# Mutating a minibinder against a DUF86 domain-containing protein

A tyrosine sits on a helix of the target, a DUF86 domain-containing protein, offering an aromatic ring and a hydroxyl group in a site rich in lysine and arginine. Facing it is a helical minibinder of 79 residues.

Target sequence: MIKKKPINISKIRSILFQIEEALKEMESFKTMDIDEFVKNKKNYIIAEYYLRRALEGILTVGSHFLSRLGARTKDYQDIIVSLGKHGLIPVDFAEKNKNLAGYRNRLVHIYWEVTPEELYTVINQHFEDILKFYIYYQELLKNADKYGFERE

Starting binder: MPKYKIKNKDYTKKQKERFNEILDILYDRAEEIVKRNPEYDAYDVLDALHDDPGILDLLFEFGDLPEIYDMIDQVIKEV

In silico complex, binder last:
């Protein structure tokens, strides 16, 4: 029997800070017109970087929680579904957002079909979902015993 | 001469070539982690691989966690 390790609170907090920073840096895009977003190339650079960092953080924290429950997932796309299956996030929220892992890979695939217009749309459609992941992960961290995690 | 043999046979030649390259890098990094941390299990090793942004990109590109775990299990057994 493999002995379970406690959750790494310091690591999770560091990554949650990364997600929080990404949300802060992308917040202005929620109130920006799509034409204004597209006009300035700096908007695309900032948005792409922070969306990618947020999605990476979501997957890394999710993977960490699942590993500490002894769950080996099929691939990175399955992390979000598995979080729902293990009761770590709501099942309907997991199903809604299951494709976010695939979108992270699409962002790093240079020039492949991510236009400024599409990036703007994805950010505006998913900003609140990314915020909800952050909130759910904070809840898991605060209430680790309830979810079956060992602390410390 | 790959250190870990890919088990999935459905890859194209181009995919297999790229994935072998990725897996060689992941293998070497996992070996370093295990040598420095002989008490680590496979979950600990994967967790440590996630700490390196360059490795994280490769993990996401390959994506097949069962094969990554199989590779890690091999490293732990052999080191």

All structures and effects on binding described here are computed predictions, not laboratory measurements.

That tyrosine, Tyr76, initially touches the binder's His50, Leu59, Phe60 and Leu65. Binder aspartates pair with the target's Lys5, Lys11, Arg68, Arg72 and Arg104, while binder Tyr43 lies against the target loop around Gly70. Each variant is built from the running best and compared with it.

## Methionine 1 to glycine

Carrying methionine 1 to glycine, the binder forms a stronger predicted interaction than the starting design, and this variant becomes the running best. Neither residue makes lasting contact with the target from this terminal loop, so the contacts do not explain the gain.

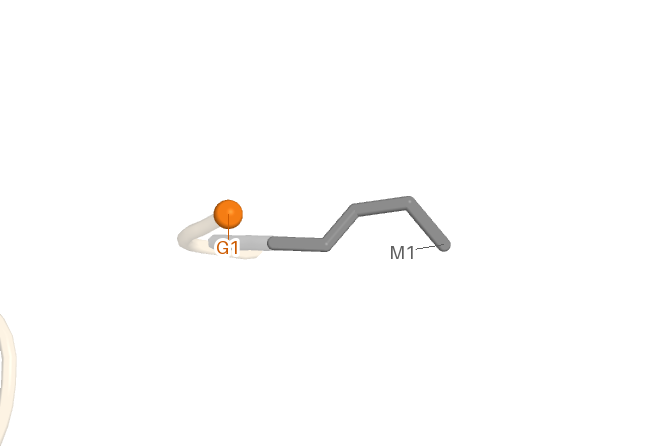
Methionine 1 to glycine, with the old side chain gray and the new residue orange; target residues, blue in close-ups, are too distant to appear. Only one of the repeated predictions is pictured each time, with dashes for its possible hydrogen bonds; only those that persist from model to model count as bonds in the text.

## Leucine 23 to phenylalanine

With leucine 23 to phenylalanine, predicted affinity falls, and the mutation is dropped. Neither side chain engages the target from helix 1. Elsewhere, binder Gly63 gains a backbone hydrogen bond with target Tyr76, which leaves the decline unexplained.

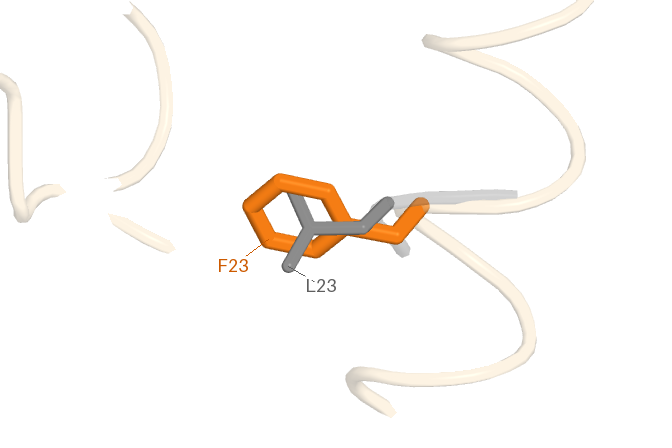
Leucine 23 to phenylalanine, with no target residue near enough to draw.

## Glutamate 61 to lysine

The glutamate 61 to lysine variant is predicted to be about as good a binder as the running best and is not kept. The glutamate, on helix 3, only grazes target Asn105, and lysine finds no stable partner, so reversing the charge probably disturbs little.

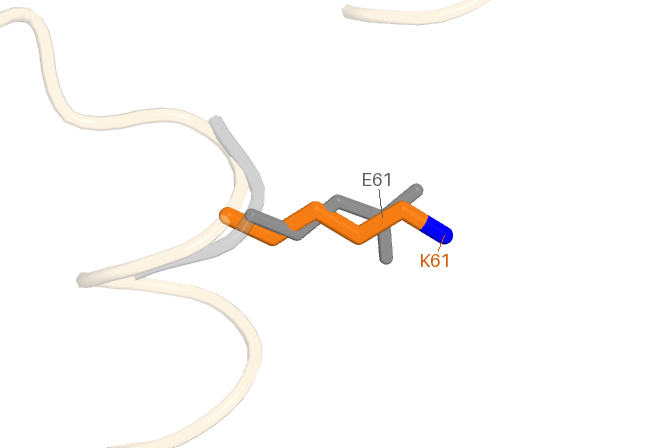
Glutamate 61 to lysine, with no target residue within drawing range.

## Aspartate 24 to asparagine and proline 66 to serine

Next to the running best, the variant with aspartate 24 to asparagine and proline 66 to serine is predicted to bind far better. Both mutations carry forward.

Binder position 24, on helix 1, stays out of the interface. On helix 4, Pro66 rests against target Lys74, whereas Ser66 forms a hydrogen bond with it, backbone to backbone. Proline lacks the amide hydrogen needed to donate such a bond, which suggests an explanation, although neither mutation is tested alone.

Meanwhile, binder Asp41 gains a salt bridge to target Lys5, and binder Asp51 settles against target Lys11. The binder's Leu56 and Leu59 lose their respective contacts with target Glu56 and Tyr76.

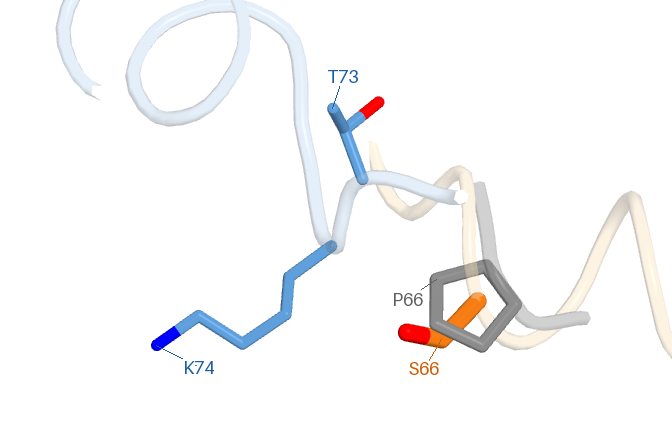
Proline 66 to serine beside target Thr73 and Lys74.

## Leucine 23 to phenylalanine on the new background

This time, leucine 23 to phenylalanine makes for an essentially unchanged binder in the prediction, and leucine stays. The position still has no lasting target contact. Evidently, a mutation's computed effect can depend on the rest of the sequence.

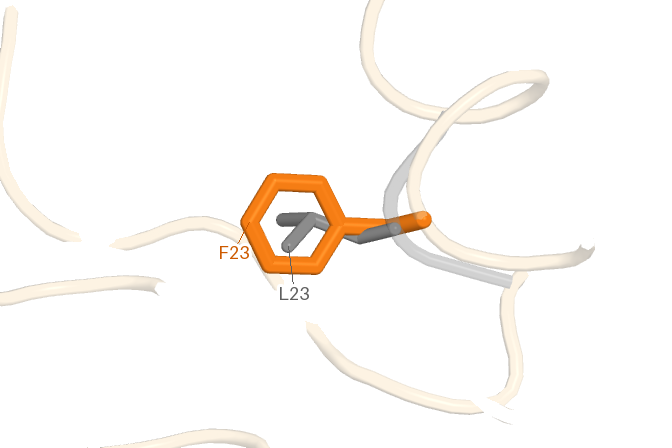
Leucine 23 to phenylalanine, with no target residue close enough to show.

## Glutamate 17 to lysine

Carrying glutamate 17 to lysine, the binder forms a modelled interaction that roughly matches that of the running best, which stands. Neither residue engages the target from helix 1, consistent with the charge here mattering little.

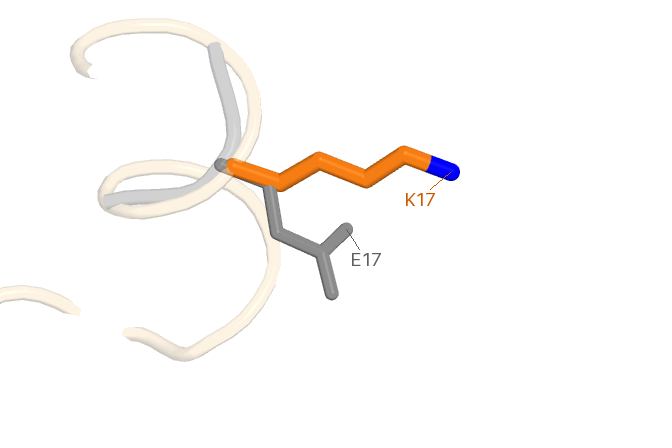
Glutamate 17 to lysine, too far from the target for its residues to appear.

## Aspartate 41 to proline

With aspartate 41 to proline, computed affinity stays about where it was, and the mutation is set aside. This binder loop position loses its salt bridge to target Lys5, as does binder Asp44. Binder Tyr43 also gives up its hydrogen bond to target Gly70 and its packing against Arg72.

New contacts may compensate: binder Tyr40 hydrogen-bonds to target Lys5, and binder Leu65 leans on target Lys74.

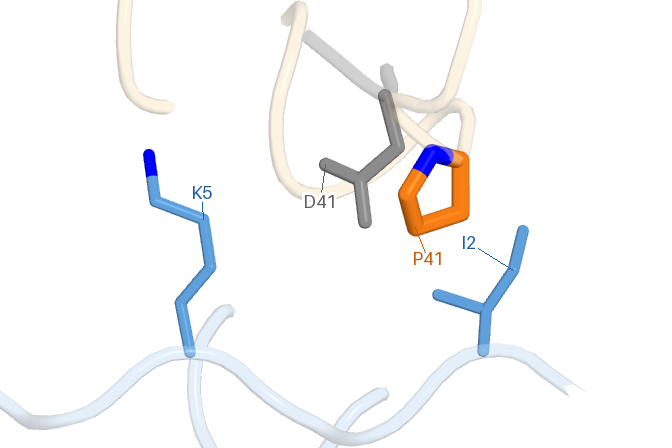
Aspartate 41 to proline near target Ile2 and Lys5.

## Tyrosine 43 to glutamate and phenylalanine 60 to histidine

The variant combining tyrosine 43 to glutamate and phenylalanine 60 to histidine is expected to be about as good a binder as the running best. Neither mutation is kept.

On binder helix 2, Glu43 still lies against target Ser67, Gly70 and Arg72, but trades the Ala71 contact and the Gly70 hydrogen bond for a salt bridge with Arg72. On helix 3, His60 preserves phenylalanine's packing against target Leu59, Tyr76 and Arg104 and its backbone hydrogen bond to Asn105, while losing Glu56. Binder His50 leaves target Thr60, and binder Leu65 gains target Lys74. Histidine's flat ring plausibly stands in for phenylalanine's, though the two mutations could also offset each other.

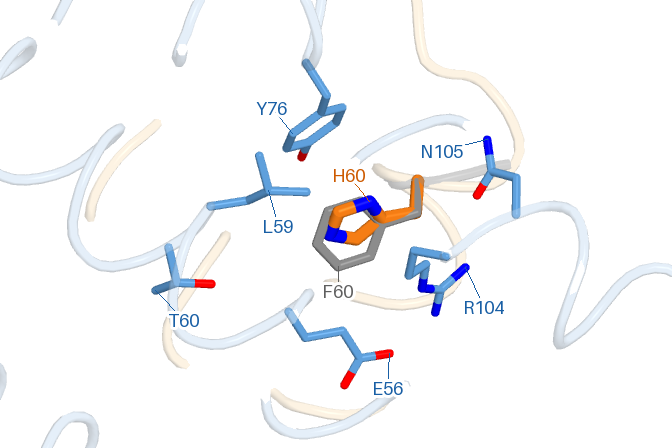
Phenylalanine 60 to histidine among target Glu56, Leu59, Thr60, Tyr76, Arg104 and Asn105.

## Glycine 63 to asparagine

Glycine 63 to asparagine makes for a better predicted binder and joins the running best. In the binder loop between helices 3 and 4, glycine merely brushes target Lys74, Asp75 and Tyr76. Asparagine brings an amide side chain that hydrogen-bonds to the backbone of Tyr76, probably anchoring a loosely engaged loop.

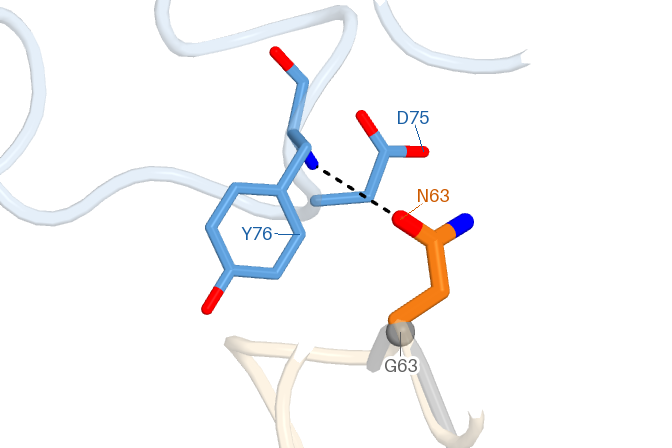
Glycine 63 to asparagine next to target Asp75 and Tyr76.

## Tyrosine 43 to leucine and aspartate 73 to alanine

Carrying tyrosine 43 to leucine and aspartate 73 to alanine, the binder roughly matches the running best in predicted strength, and both mutations are left behind.

Binder Leu43 still covers target Gly70, Ala71 and Arg72, but loses Ser67 and the hydrogen bond to Gly70. On helix 4, Ala73 cannot maintain the salt bridge to target Arg72. The binder's His50 and Leu65 also lose packing against target Tyr76 and Thr73, respectively. Both lost polar bonds appear dispensable, at least in this combination.

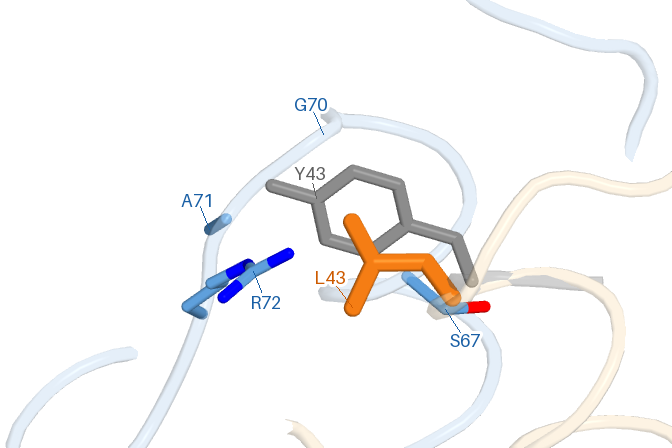
Tyrosine 43 to leucine against target Ser67, Gly70, Ala71 and Arg72.

## Aspartate 44 to alanine and aspartate 57 to glutamate

With aspartate 44 to alanine and aspartate 57 to glutamate, predicted affinity falls sharply, and the variant is discarded.

In the running best, Asp44 on helix 2 bridges target Lys5 and Arg68, while Asp57 on helix 3 pairs with target Arg104 close to the like-charged Glu56. The variant cannot be placed reliably on the target, so its contacts are unknown. Alanine removes a charge and glutamate moves one farther from the backbone; either or both could be responsible.

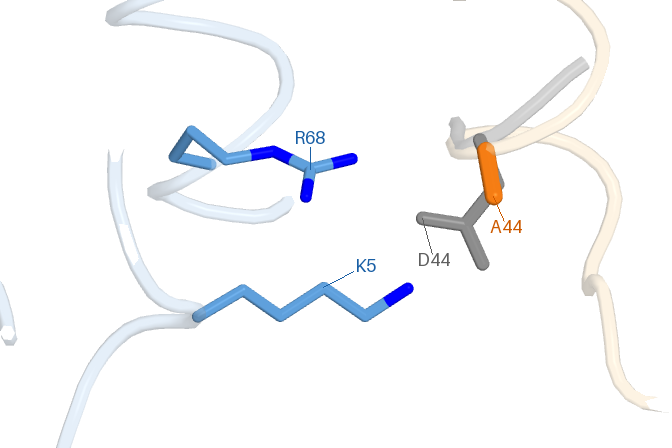
Aspartate 44 to alanine near target Lys5 and Arg68, with the variant laid onto the earlier design's pose.

## Aspartate 44 to tyrosine

The aspartate 44 to tyrosine variant is predicted to be a far worse binder than the running best, so aspartate stays. Again no dependable binding arrangement emerges, but now a single mutation is responsible. A neutral ring cannot form salt bridges with target Lys5 and Arg68, and its bulk may add to the problem.

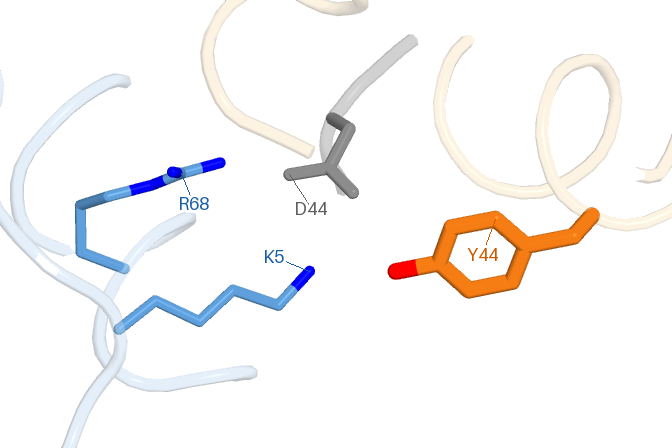
Aspartate 44 to tyrosine, superimposed on the earlier design's pose beside target Lys5 and Arg68.

## Tyrosine 43 to glutamate and phenylalanine 60 to serine

Next to the running best, the variant with tyrosine 43 to glutamate and phenylalanine 60 to serine is modelled to bind worse and is dropped.

Binder Glu43 again swaps the hydrogen bond to target Gly70 for a salt bridge with Arg72. Small Ser60 loses phenylalanine's packing and only skims target Tyr76, Arg104, Asn105 and His109. Binder Leu56 now meets target Glu56, Tyr76 and Arg104, while binder His50 leaves target Thr60 and binder Asp57 parts from target Glu56.

Since Glu43 is tolerated alongside His60, the missing ring is the likelier cause. That earlier variant lacks Asn63, however, so the comparison is imperfect.

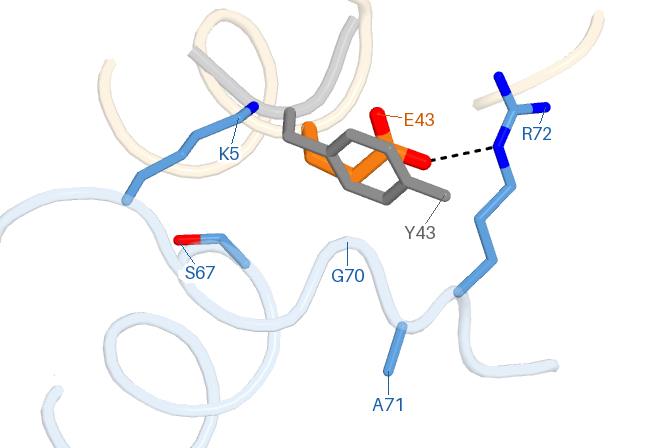
Tyrosine 43 to glutamate with target Lys5, Ser67, Gly70, Ala71 and Arg72.

## Histidine 50 to tyrosine and tyrosine 69 to leucine

Together, histidine 50 to tyrosine and tyrosine 69 to leucine make for a far worse predicted binder, and neither is retained.

On binder helix 2, Tyr50 keeps histidine's packing against target Thr60 and Tyr76 and a hydrogen bond to Tyr76. On helix 4, Leu69 still touches target Arg72. Binder Tyr43 loses hold of target Gly70, and binder Leu65 of target Thr73. Binder Leu59 gains a backbone hydrogen bond to target Tyr76, and binder Asp70 a salt bridge to target Arg72. These exchanges do not clearly explain so large a drop.

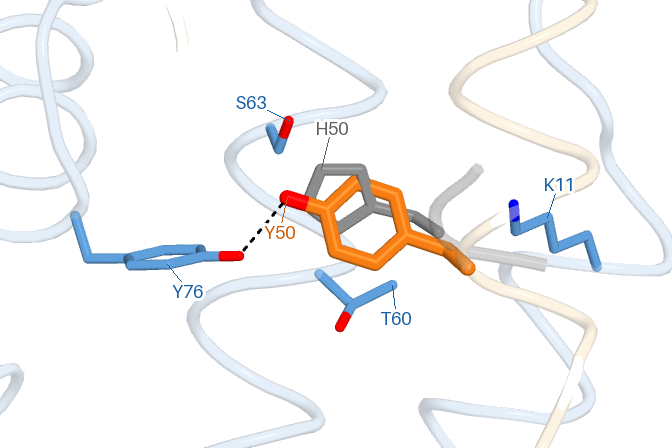
Histidine 50 to tyrosine among target Lys11, Thr60, Ser63 and Tyr76.

## Histidine 50 to tyrosine alone

Carrying only histidine 50 to tyrosine, the binder forms a far weaker predicted interaction than the running best, so histidine remains. This mutation thus suffices for a large loss, while the effect of Leu69 stays unresolved.

The contacts with target Thr60 and Tyr76 persist, and binder Leu59 again adds its backbone bond to Tyr76. The larger ring may fit less comfortably, but the contacts themselves reveal no cause.

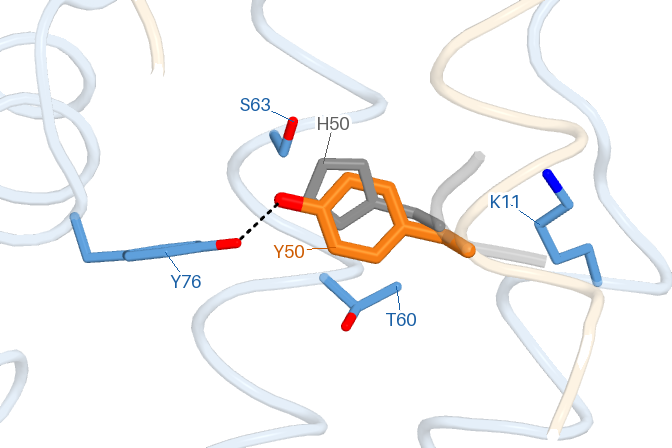
Histidine 50 to tyrosine facing target Lys11, Thr60, Ser63 and Tyr76.

## Histidine 50 to arginine

With histidine 50 to arginine, computed affinity drops steeply, and the running best stands. Arginine hydrogen-bonds to target Ser63 but abandons Thr60 and Tyr76. New contacts from the binder's Leu59 and Asn63 to target Tyr76 do not rescue it.

Tyrosine and arginine both reach farther than histidine, suggesting that this spot suits a compact polar ring. A positive charge near target Lys11 may be a further liability for arginine.

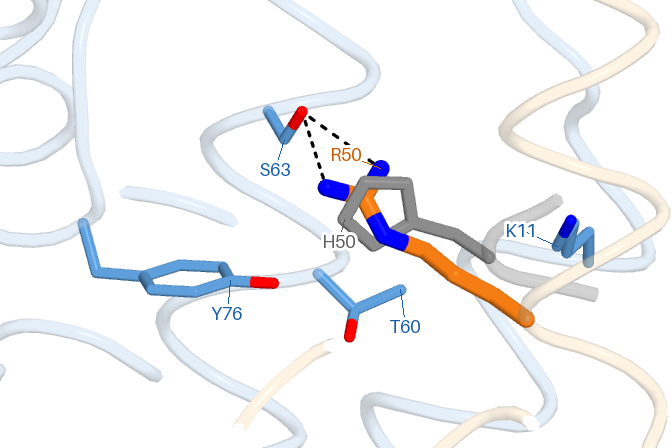
Histidine 50 to arginine with target Lys11, Thr60, Ser63 and Tyr76.

## Tyrosine 43 to histidine

The tyrosine 43 to histidine variant is predicted to be about as good a binder as the running best and is not adopted. Histidine reproduces both the packing against target Ser67, Gly70, Ala71 and Arg72 and the hydrogen bond to the Gly70 backbone. One ring with a hydrogen-bond donor apparently substitutes for another here.

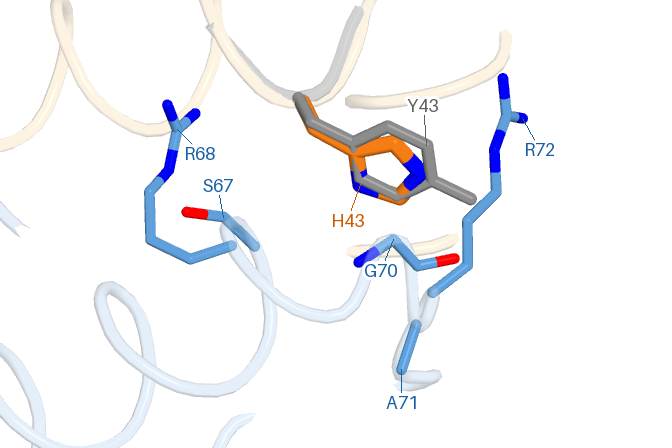
Tyrosine 43 to histidine beside target Ser67, Arg68, Gly70, Ala71 and Arg72.

## Aspartate 44 to glutamate

Next to the running best, the aspartate 44 to glutamate variant is expected to bind about equally well, and aspartate is retained. Glutamate loses the salt bridge to target Arg68 but keeps the one to Lys5, and also rests against that lysine. Set beside the alanine and tyrosine variants, this suggests that negative charge matters more than exact length.

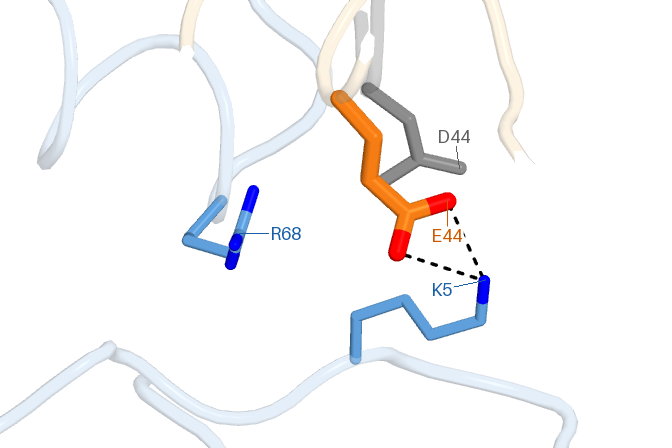
Aspartate 44 to glutamate near target Lys5 and Arg68.

## The resulting design

The best design overall combines methionine 1 to glycine, aspartate 24 to asparagine, glycine 63 to asparagine and proline 66 to serine. It is predicted to bind far better than the starting design, and its interface is modelled with confidence.

Final binder: GPKYKIKNKDYTKKQKERFNEILNILYDRAEEIVKRNPEYDAYDVLDALHDDPGILDLLFEFNDLSEIYDMIDQVIKEV

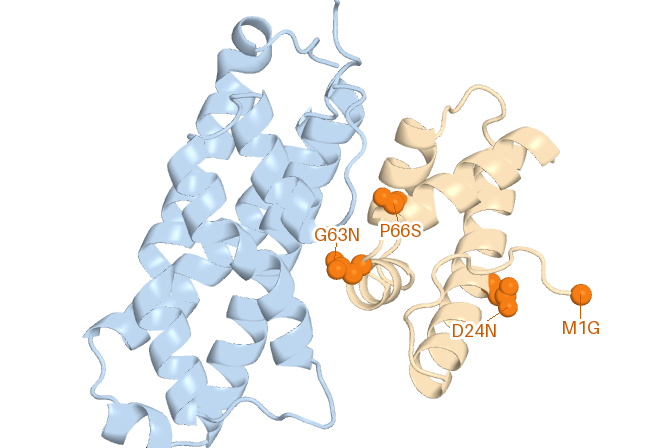
The whole final complex, with the target pale blue, the binder pale orange and the side chains that differ from the start as orange spheres.

## What this target wants from a binder

The predictions favor a binder that surrounds target Tyr76. That means histidine at binder position 50, probably a ring such as phenylalanine or histidine at 60, and asparagine at 63 to reach the target backbone. Binder Leu65 adds nonpolar packing, though it is never varied. Beside it, Ser66 bonds through its backbone to target Lys74 and is favored over proline, at least together with Asn24.

They also favor aspartate or glutamate at binder position 44, facing target Lys5 and Arg68. The salt bridges from binder positions 41 and 73 seem less important. Position 43 is accommodating, accepting histidine alone and leucine or glutamate in combination with other mutations.

The changes to avoid, according to these predictions, are removing the charge at binder position 44, placing tyrosine or arginine at 50 and, less certainly, shrinking the side chain at 60.